Side-chain requirements of a minibinder for a Bacilli transcriptional regulatory protein

A methionine projects from a helix of the target, a transcriptional regulatory protein from Bacilli, offering a flexible, nonpolar side chain at a site that also includes charged and aromatic loop residues.

Target sequence: MTISIFIVEDDPMVLEVNKSFLNRLTGFTLIGEAQTCDEAYKRIAKCKPNLVLLDMYLPDKPGIELLQKIRNEQLPCDVIMVTAARDTKSVQDVIRMGAFDYLIKPFRFERFQTALQNYAETIKKLRTTTNMKQEDVDKWFGHTQDEVSLPKGLNDLTMKQILDGLIENNAAITSEQLAQNVGMARVTVRKYLDFLAGKGKVHIDLKYGTVGRPTKYYSIK

Starting minibinder, 66 residues: SRVRMRVRARDRGRDGEMILDFPAREAGPLLQYLWFEYGETGKPIVRQAVIELAPVVLRILNAANQ

Predicted complex (target, then binder):
Amino acid sequence: MTISIFIVEDDPMVLEVNKSFLNRLTGFTLIGEAQTCDEAYKRIAKCKPNLVLLDMYLPDKPGIELLQKIRNEQLPCDVIMVTAARDTKSVQDVIRMGAFDYLIKPFRFERFQTALQNYAETIKKLRTTTNMKQEDVDKWFGHTQDEVSLPKGLNDLTMKQILDGLIENNAAITSEQLAQNVGMARVTVRKYLDFLAGKGKVHIDLKYGTVGRPTKYYSIK
Amino acid sequence: SRVRMRVRARDRGRDGEMILDFPAREAGPLLQYLWFEYGETGKPIVRQAVIELAPVVLRILNAANQ
């Protein structure tokens, strides 16, 4: 099943980043884009995307007005807000309007991936479930603990040691430094860190100069 | 394979230049890093680097599917 995405974003830099992030995911297709609320509404009403990635601040109107219009006119699309706005009131207003998720720019690929994959899983359940059980509702609202399922070849004890080492450092660290700190081979530590980054538990920051190779720095969150 | 890019931008009337040289597999992480760097610094050269690197990431991803 492929989920159709529509992006409403007036900054071409951010638009290109979002397209790049979206292209890394399977099961999603970009079917349109717009730079204003008014243009977005007309195109969304016509092409009927499953999910709209909607900026709060657009040149004609605040994005929340488009969200309100979508809800008032009962268009069957869902919305994830994508915005620089961090204040509690803005987040509360969006939640009360029924947005599926709220992404604060800039965001890491892993957070974008989590938002979209959670959306896809939720829609799949809704299409296949006639009557919801309390357990189903709890998963929808995040009331169950997330457990990390490790693939074959990774070890729970080693993973705990690596996570503890990241937490104790309190700052971004290279795989080489972390391997020294925890007493493991660099290849082993990098393998676990790359897995954790893919799961959104660790993020990678690159540090670079004017010429040459960036160094990967890993941190929790 | 490696990618080498030259990015130029004006900053307060002066020309700036950035050279990026990275393994193709690291293009995505580099794009993310530069986006965060622009969020912190606001530097035009960093903004331009994001603009130019994003289509490169798309081309690399598309080539990997062939």
């Amino acid at each position: 099943m492929t989920i159709s995405i529509f992006i409403v974003e007036d900054d071409p830099m951010v638009l290109e980043v979002n397209k790049s992030f979206l292209n890394r995911l399977t099961g999603f297709t970009l079917i349109g884009e717009a730079q204003t609320c008014d243009e977005a509404y007309k195109r969304i009403a016509k092409c009927k995307p499953n999910l709209v990635l909607l900026d709060m601040y657009l040149p004609d109107k605040p994005g929340i007005e488009l969200l309100q219009k979508i809800r008032n006119e009962q268009l069957p699309c869902d919305v994830i807000m994508v915005t620089a706005a961090r204040d509690t009131k803005s987040v509360q207003d969006v939640i009360r309007m029924g947005a599926f998720d709220y992404l604060i720019k800039p965001f890491r690929f892993e957070r974008f991936q989590t938002a979209l994959q959670n959306y896809a899983e939720t829609i799949k359940k809704l299409r296949t479930t006639t009557n919801m059980k309390q357990e189903d509702v709890d998963k929808w609202f995040g009331h169950t603990q997330d457990e990390v399922s490790l693939p074959k070849g990774l070890n729970d004890l080693t993973m705990k040691q690596i996570l503890d080492g990241l937490i104790e450092n309190n700052a971004a660290i290279t795989s080489e430094q972390l391997a020294q700190n925890v007493g493991m081979a660099r290849v082993t530590v990098r393998k676990y860190l790359d897995f954790l980054a893919g799961k959104g538990k660790v993020h990678i920051d690159l540090k670079y100069g004017t010429v040459g190779r960036p160094t990967k720095y890993y941190s929790i969150k | 394979s490696r990618v080498r890019m030259r990015v130029r931008a004006r900053d307060r009337g002066r020309d700036g230049e950035m050279i990026l040289d990275f393994p193709a597999r690291e293009a995505g992480p580099l794009l993310q890093y530069l986006w965060f760097e622009y969020g912190e610094t606001g530097k035009p050269i960093v903004r331009q680097a994001v603009i130019e690197l994003a289509p490169v990431v798309l081309r690399i991803l598309n080539a990997a599917n062939q």

Initially, the binder's first helix meets the target loop K105 to R108, while its second follows the target helix from that methionine, M13, to R24. All structures and effects on binding are computed, not measured. Each design is compared with its parent, the best sequence up to that point.

1. Mutation of Y to D at position 33 is predicted to weaken binding. In the parent, this first-helix tyrosine lies against target L206, K207 and Y208. The variant cannot be placed reliably on the target, perhaps because this parent depends on packing that a short carboxylate cannot supply.

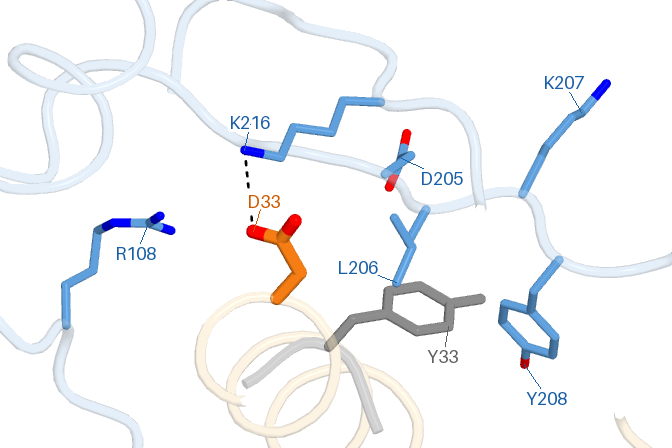
Y to D at binder position 33, with the old side chain gray, the new one orange and target residues, including R108, L206 and Y208, blue. These views use one predicted model apiece and draw its polar contacts as dashes; the description keeps to bonds found in a majority of the models.

2. Combining L to Y at position 31, F to V at 36 and V to N at 57 weakens predicted binding. Binder F36 originally covers target P106, F107 and R108, V57 meets target S20, and L31 is peripheral. No dependable complex emerges; reduced loop coverage is a plausible cause, though not an isolated one.

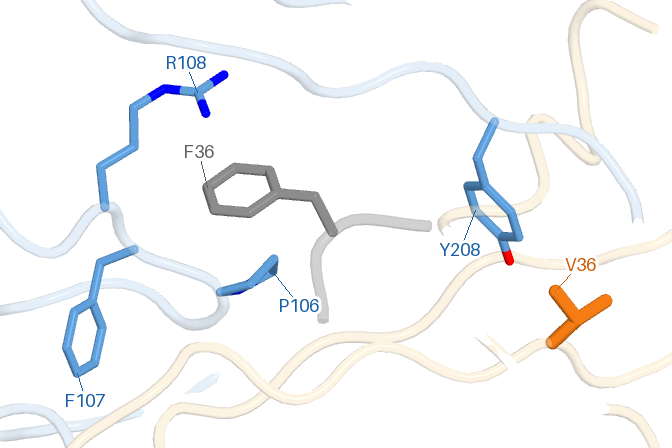
F to V at position 36, overlaid on the parent's pose beside target P106, F107 and R108.

3. Three second-helix mutations, R to E at position 47, L to Q at 61 and N to R at 62, are together expected to weaken binding. The parent pairs R47 with target D11 and rests L61 against target N23 and R24. The new geometry is uncertain, but glutamate could turn the attraction to D11 into repulsion.

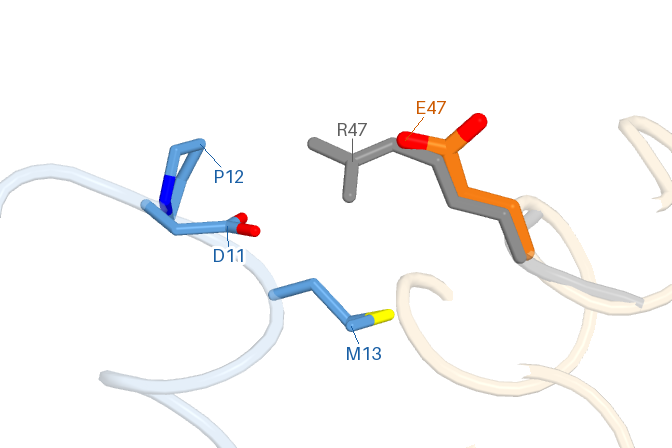
R to E at position 47, superimposed on the parent's pose near target D11 and M13.

4. With D to T at position 21, L to G at 31, F to W at 36 and L to K at 58, modelled binding weakens. Binder D21 and L31 only graze the target, whereas F36 sits on its loop and L58 on its helix. The variant has no clear placement. Glycine may destabilize the first helix, or tryptophan may crowd the loop.

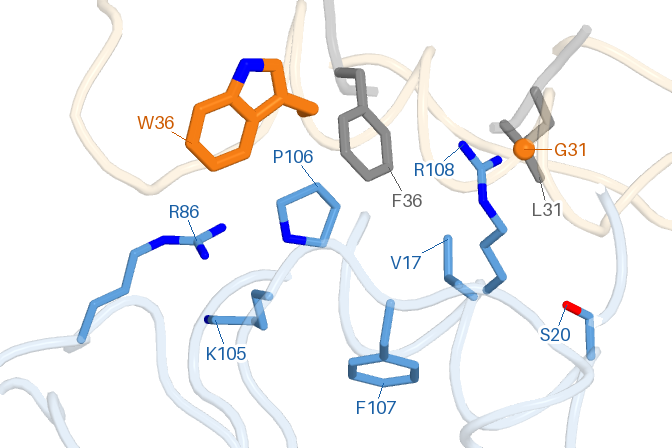
F to W at position 36 and L to G at 31, with target V17, S20 and K105 to R108.

5. Changing Q to D at position 32, F to S at 36, L to H at 61 and N to Y at 62 is predicted to weaken binding. Binder Q32 had hydrogen-bonded to the backbone of target F109, beside the loop residues covered by binder F36. Shorter polar replacements may reach neither surface, although no trustworthy structure supports this reading.

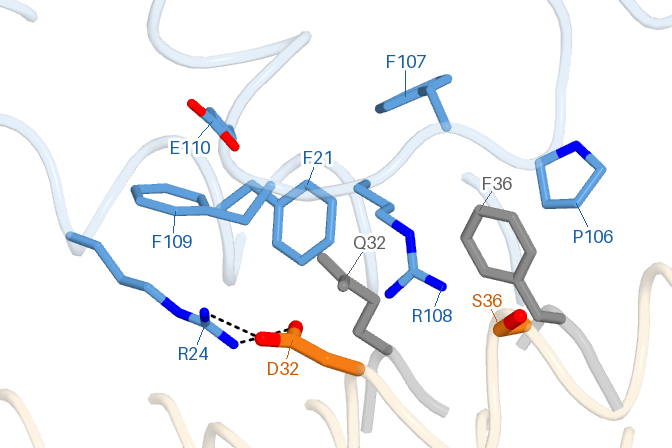
Q to D at position 32 and F to S at 36, near target F21 and P106 to F109.

6. Changing E to W at position 26, Q to E at 32 and L to N at 58 is predicted to strengthen binding, and this design becomes the parent. Binder E32 trades the glutamine's contacts for a salt bridge with target R24 and packing against F21 and F109. On the binder, W26 finds no stable partner, N58 still meets target S20 and N23, and Y33 leaves target K207 and Y208. The new charge pair may explain the gain, but it is not tested alone.

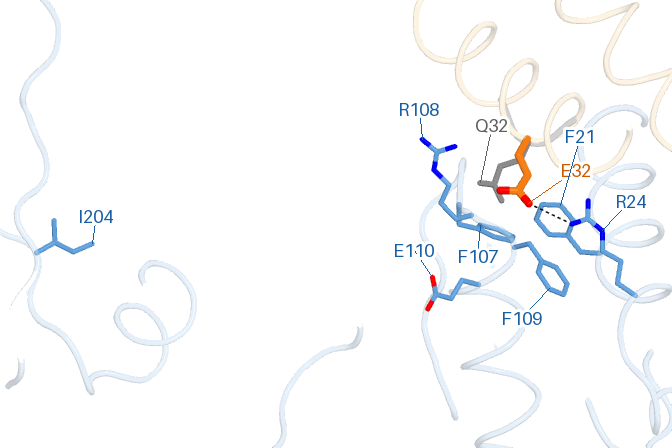
Q to E at position 32, among target F21, R24, R108 and F109.

7. Predicted binding weakens sharply with W to Y at position 35, R to N at 47 and A to S at 54. In the parent, W35 spans target M13, V17, F21 and K105 to F107, R47 pairs with target D11, and A54 adjoins target E16. A smaller ring and a lost charge could both contribute, but the variant's position is unresolved.

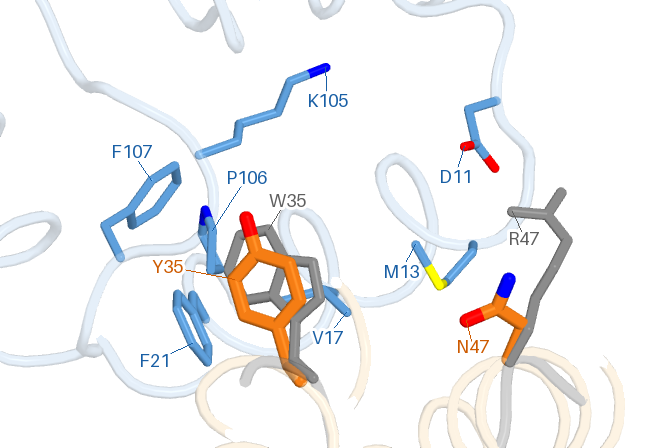
W to Y at position 35 and R to N at 47, overlaid on the parent's pose with target D11, M13, F21 and P106.

8. The single mutation F to R at position 36 is predicted to weaken binding greatly. Arginine loses the ring's contacts with target P106 and F107 and brings a positive charge next to target R108. Poorer nonpolar packing and repulsion probably act together.

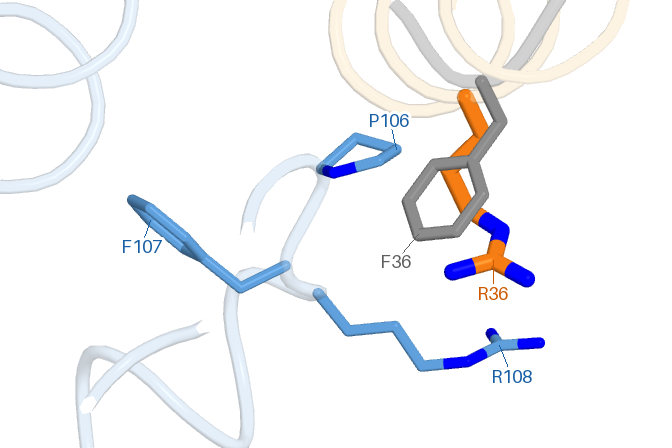
F to R at position 36, facing target P106, F107 and R108.

9. Mutating F to A at position 36 leaves computed binding much weaker. The ring that covered target P106 to R108 is gone, and no convincing complex forms. Because alanine adds no charge, lost packing alone appears sufficient for a large penalty.

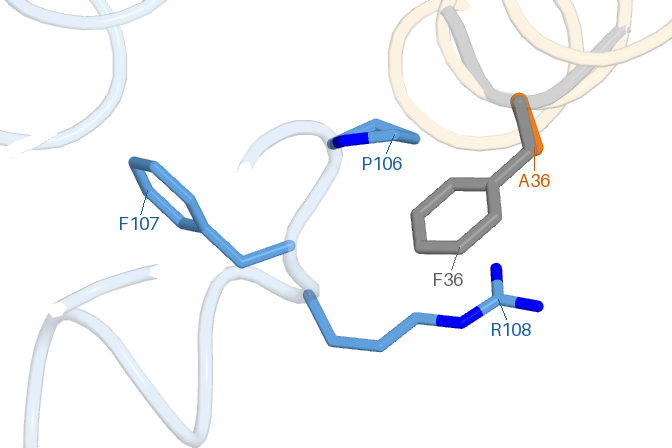
F to A at position 36, placed on the parent's pose against target P106 to R108.

10. Mutation of R to A at position 47 is expected to weaken binding. The salt bridge to target D11 disappears, and alanine scarcely reaches target M13. The binder shifts: its I51 gains target P12 and its N58 hydrogen-bonds to target S20, while its E32 loses target F109. Arginine seems to supply both charge and reach, which the new contacts do not replace.

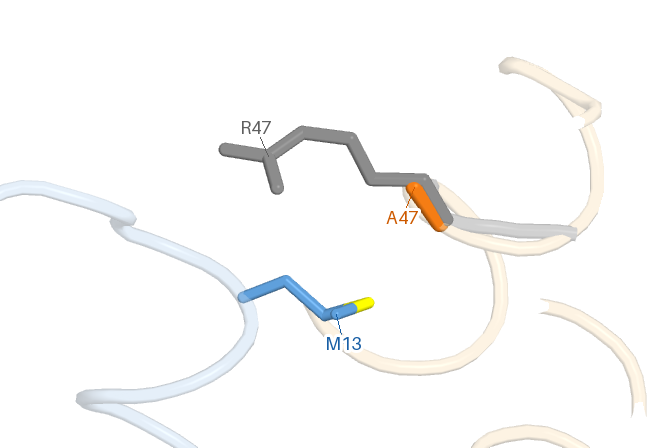
R to A at position 47 near target M13, with the parent superimposed on the new pose.

11. Together, G to I at position 28, A to K at 54, V to I at 57 and L to Q at 61 markedly weaken predicted binding. Binder A54 and L61 had rested on target E16 and R24 respectively, with binder G28 and V57 skimming the same helix. Larger side chains may obstruct this close approach, though the resulting arrangement is uncertain.

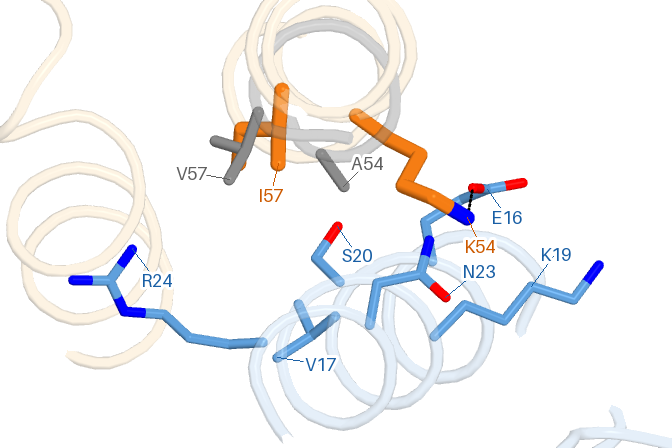
A to K at position 54 and V to I at 57, along target E16, S20 and R24.

12. Mutating W to F at position 35 is predicted to weaken binding. Phenylalanine retains target M13, V17, P106 and F107 but loses F21 and K105, while binder E32 turns from target F21, R24 and F109 to R108. An aromatic ring evidently does only part of the job, and the broader indole seems to bridge helix and loop better.

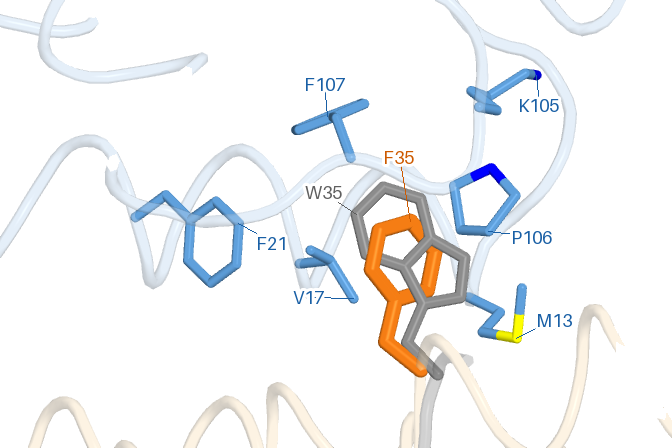
W to F at position 35, surrounded by target M13, V17, F21 and K105 to F107.

13. A design carrying E to Y at position 32, R to N at 47, V to T at 57 and L to Y at 61 is predicted to bind far more weakly. It removes the charges that paired with target R24 and D11. That loss is a reasonable explanation, but no reliable complex is obtained and the mutations cannot be separated.

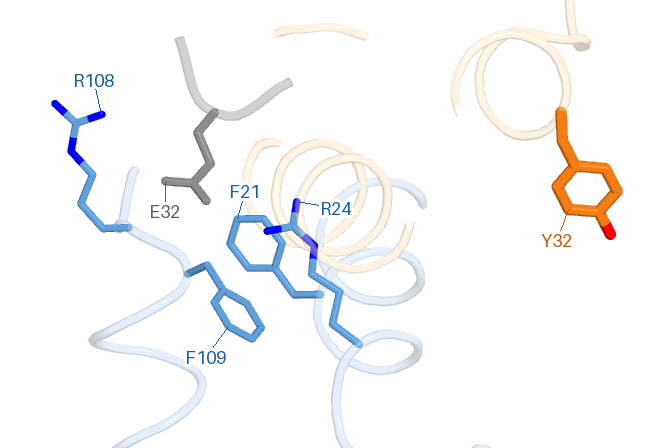
E to Y at position 32, overlaid on the parent's pose near target F21, R24 and F109.

14. Mutation of Y to D at position 33, made in the current parent, is predicted to strengthen binding and is carried forward. Here the tyrosine has no persistent target contact, whereas aspartate forms a salt bridge with target R108, which binder E32 now also engages. The contrast with design 1 probably reflects context, since there the tyrosine still had packing to lose.

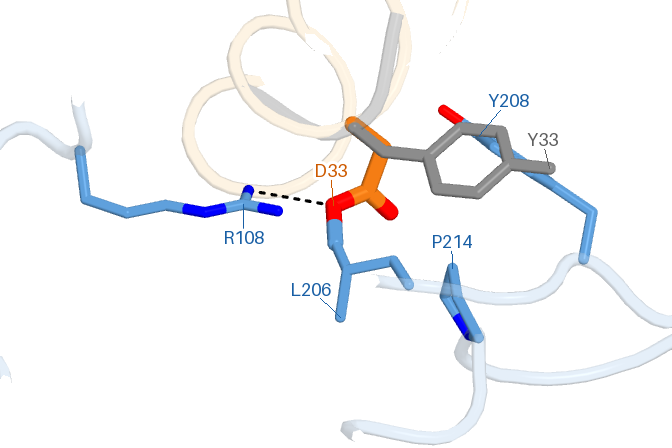
Y to D at position 33 near target R108, L206 and Y208, with the parent overlaid on the new pose.

15. Combining W to E at position 26, E to K at 37, N to I at 58 and L to D at 61 greatly strengthens predicted binding, and all four are retained. Binder I58 adds target K19 to its contacts with S20 and N23, and binder W35 gains target V14. Neither E26 nor K37 engages the target steadily, and D61 only brushes target N23 and R24. Better nonpolar packing may help, but the contacts do not fully explain so large a gain.

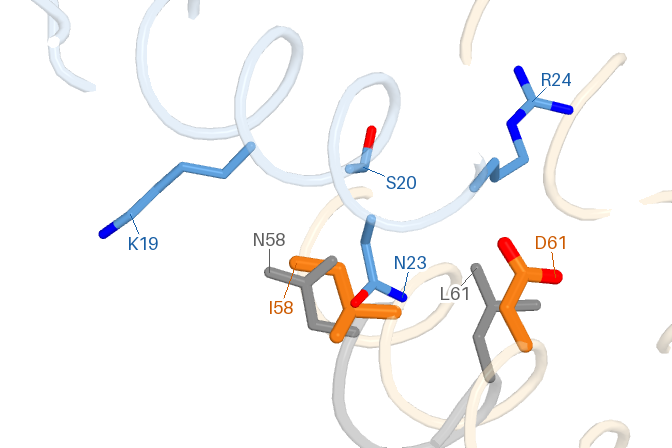
N to I at position 58 and L to D at 61, beside target K19, S20, N23 and R24.

Design 15 is the best overall, with a confidently modelled interface and far stronger predicted binding than the start, from which it differs by E32, D33, K37, I58 and D61.

Final sequence: SRVRMRVRARDRGRDGEMILDFPAREAGPLLEDLWFKYGETGKPIVRQAVIELAPVVIRIDNAANQ

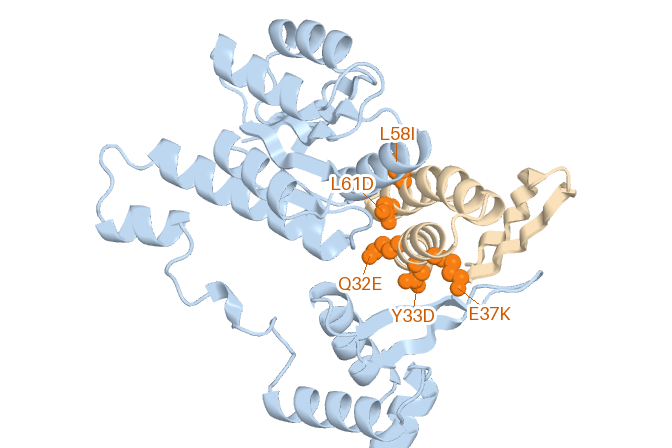
The final complex, with the target pale blue, the binder pale orange and side chains that differ from the start as orange spheres.

The predictions favor an aromatic core on the binder's first helix: tryptophan at 35 between the target's helix and loop, and phenylalanine at 36 over target P106 to R108. Complementary charges flank it, with glutamate at 32 for target R24, arginine at 47 for target D11 and, where no tyrosine packing is sacrificed, aspartate at 33 for target R108. The best design also covers target M13 with binder Y38, V50 and I51, keeps a small residue at 54 and places isoleucine at 58, although none of these is tested alone. The predictions disfavor shrinking either core aromatic, removing the arginine at 47, or placing a positive side chain at 36 beside target R108.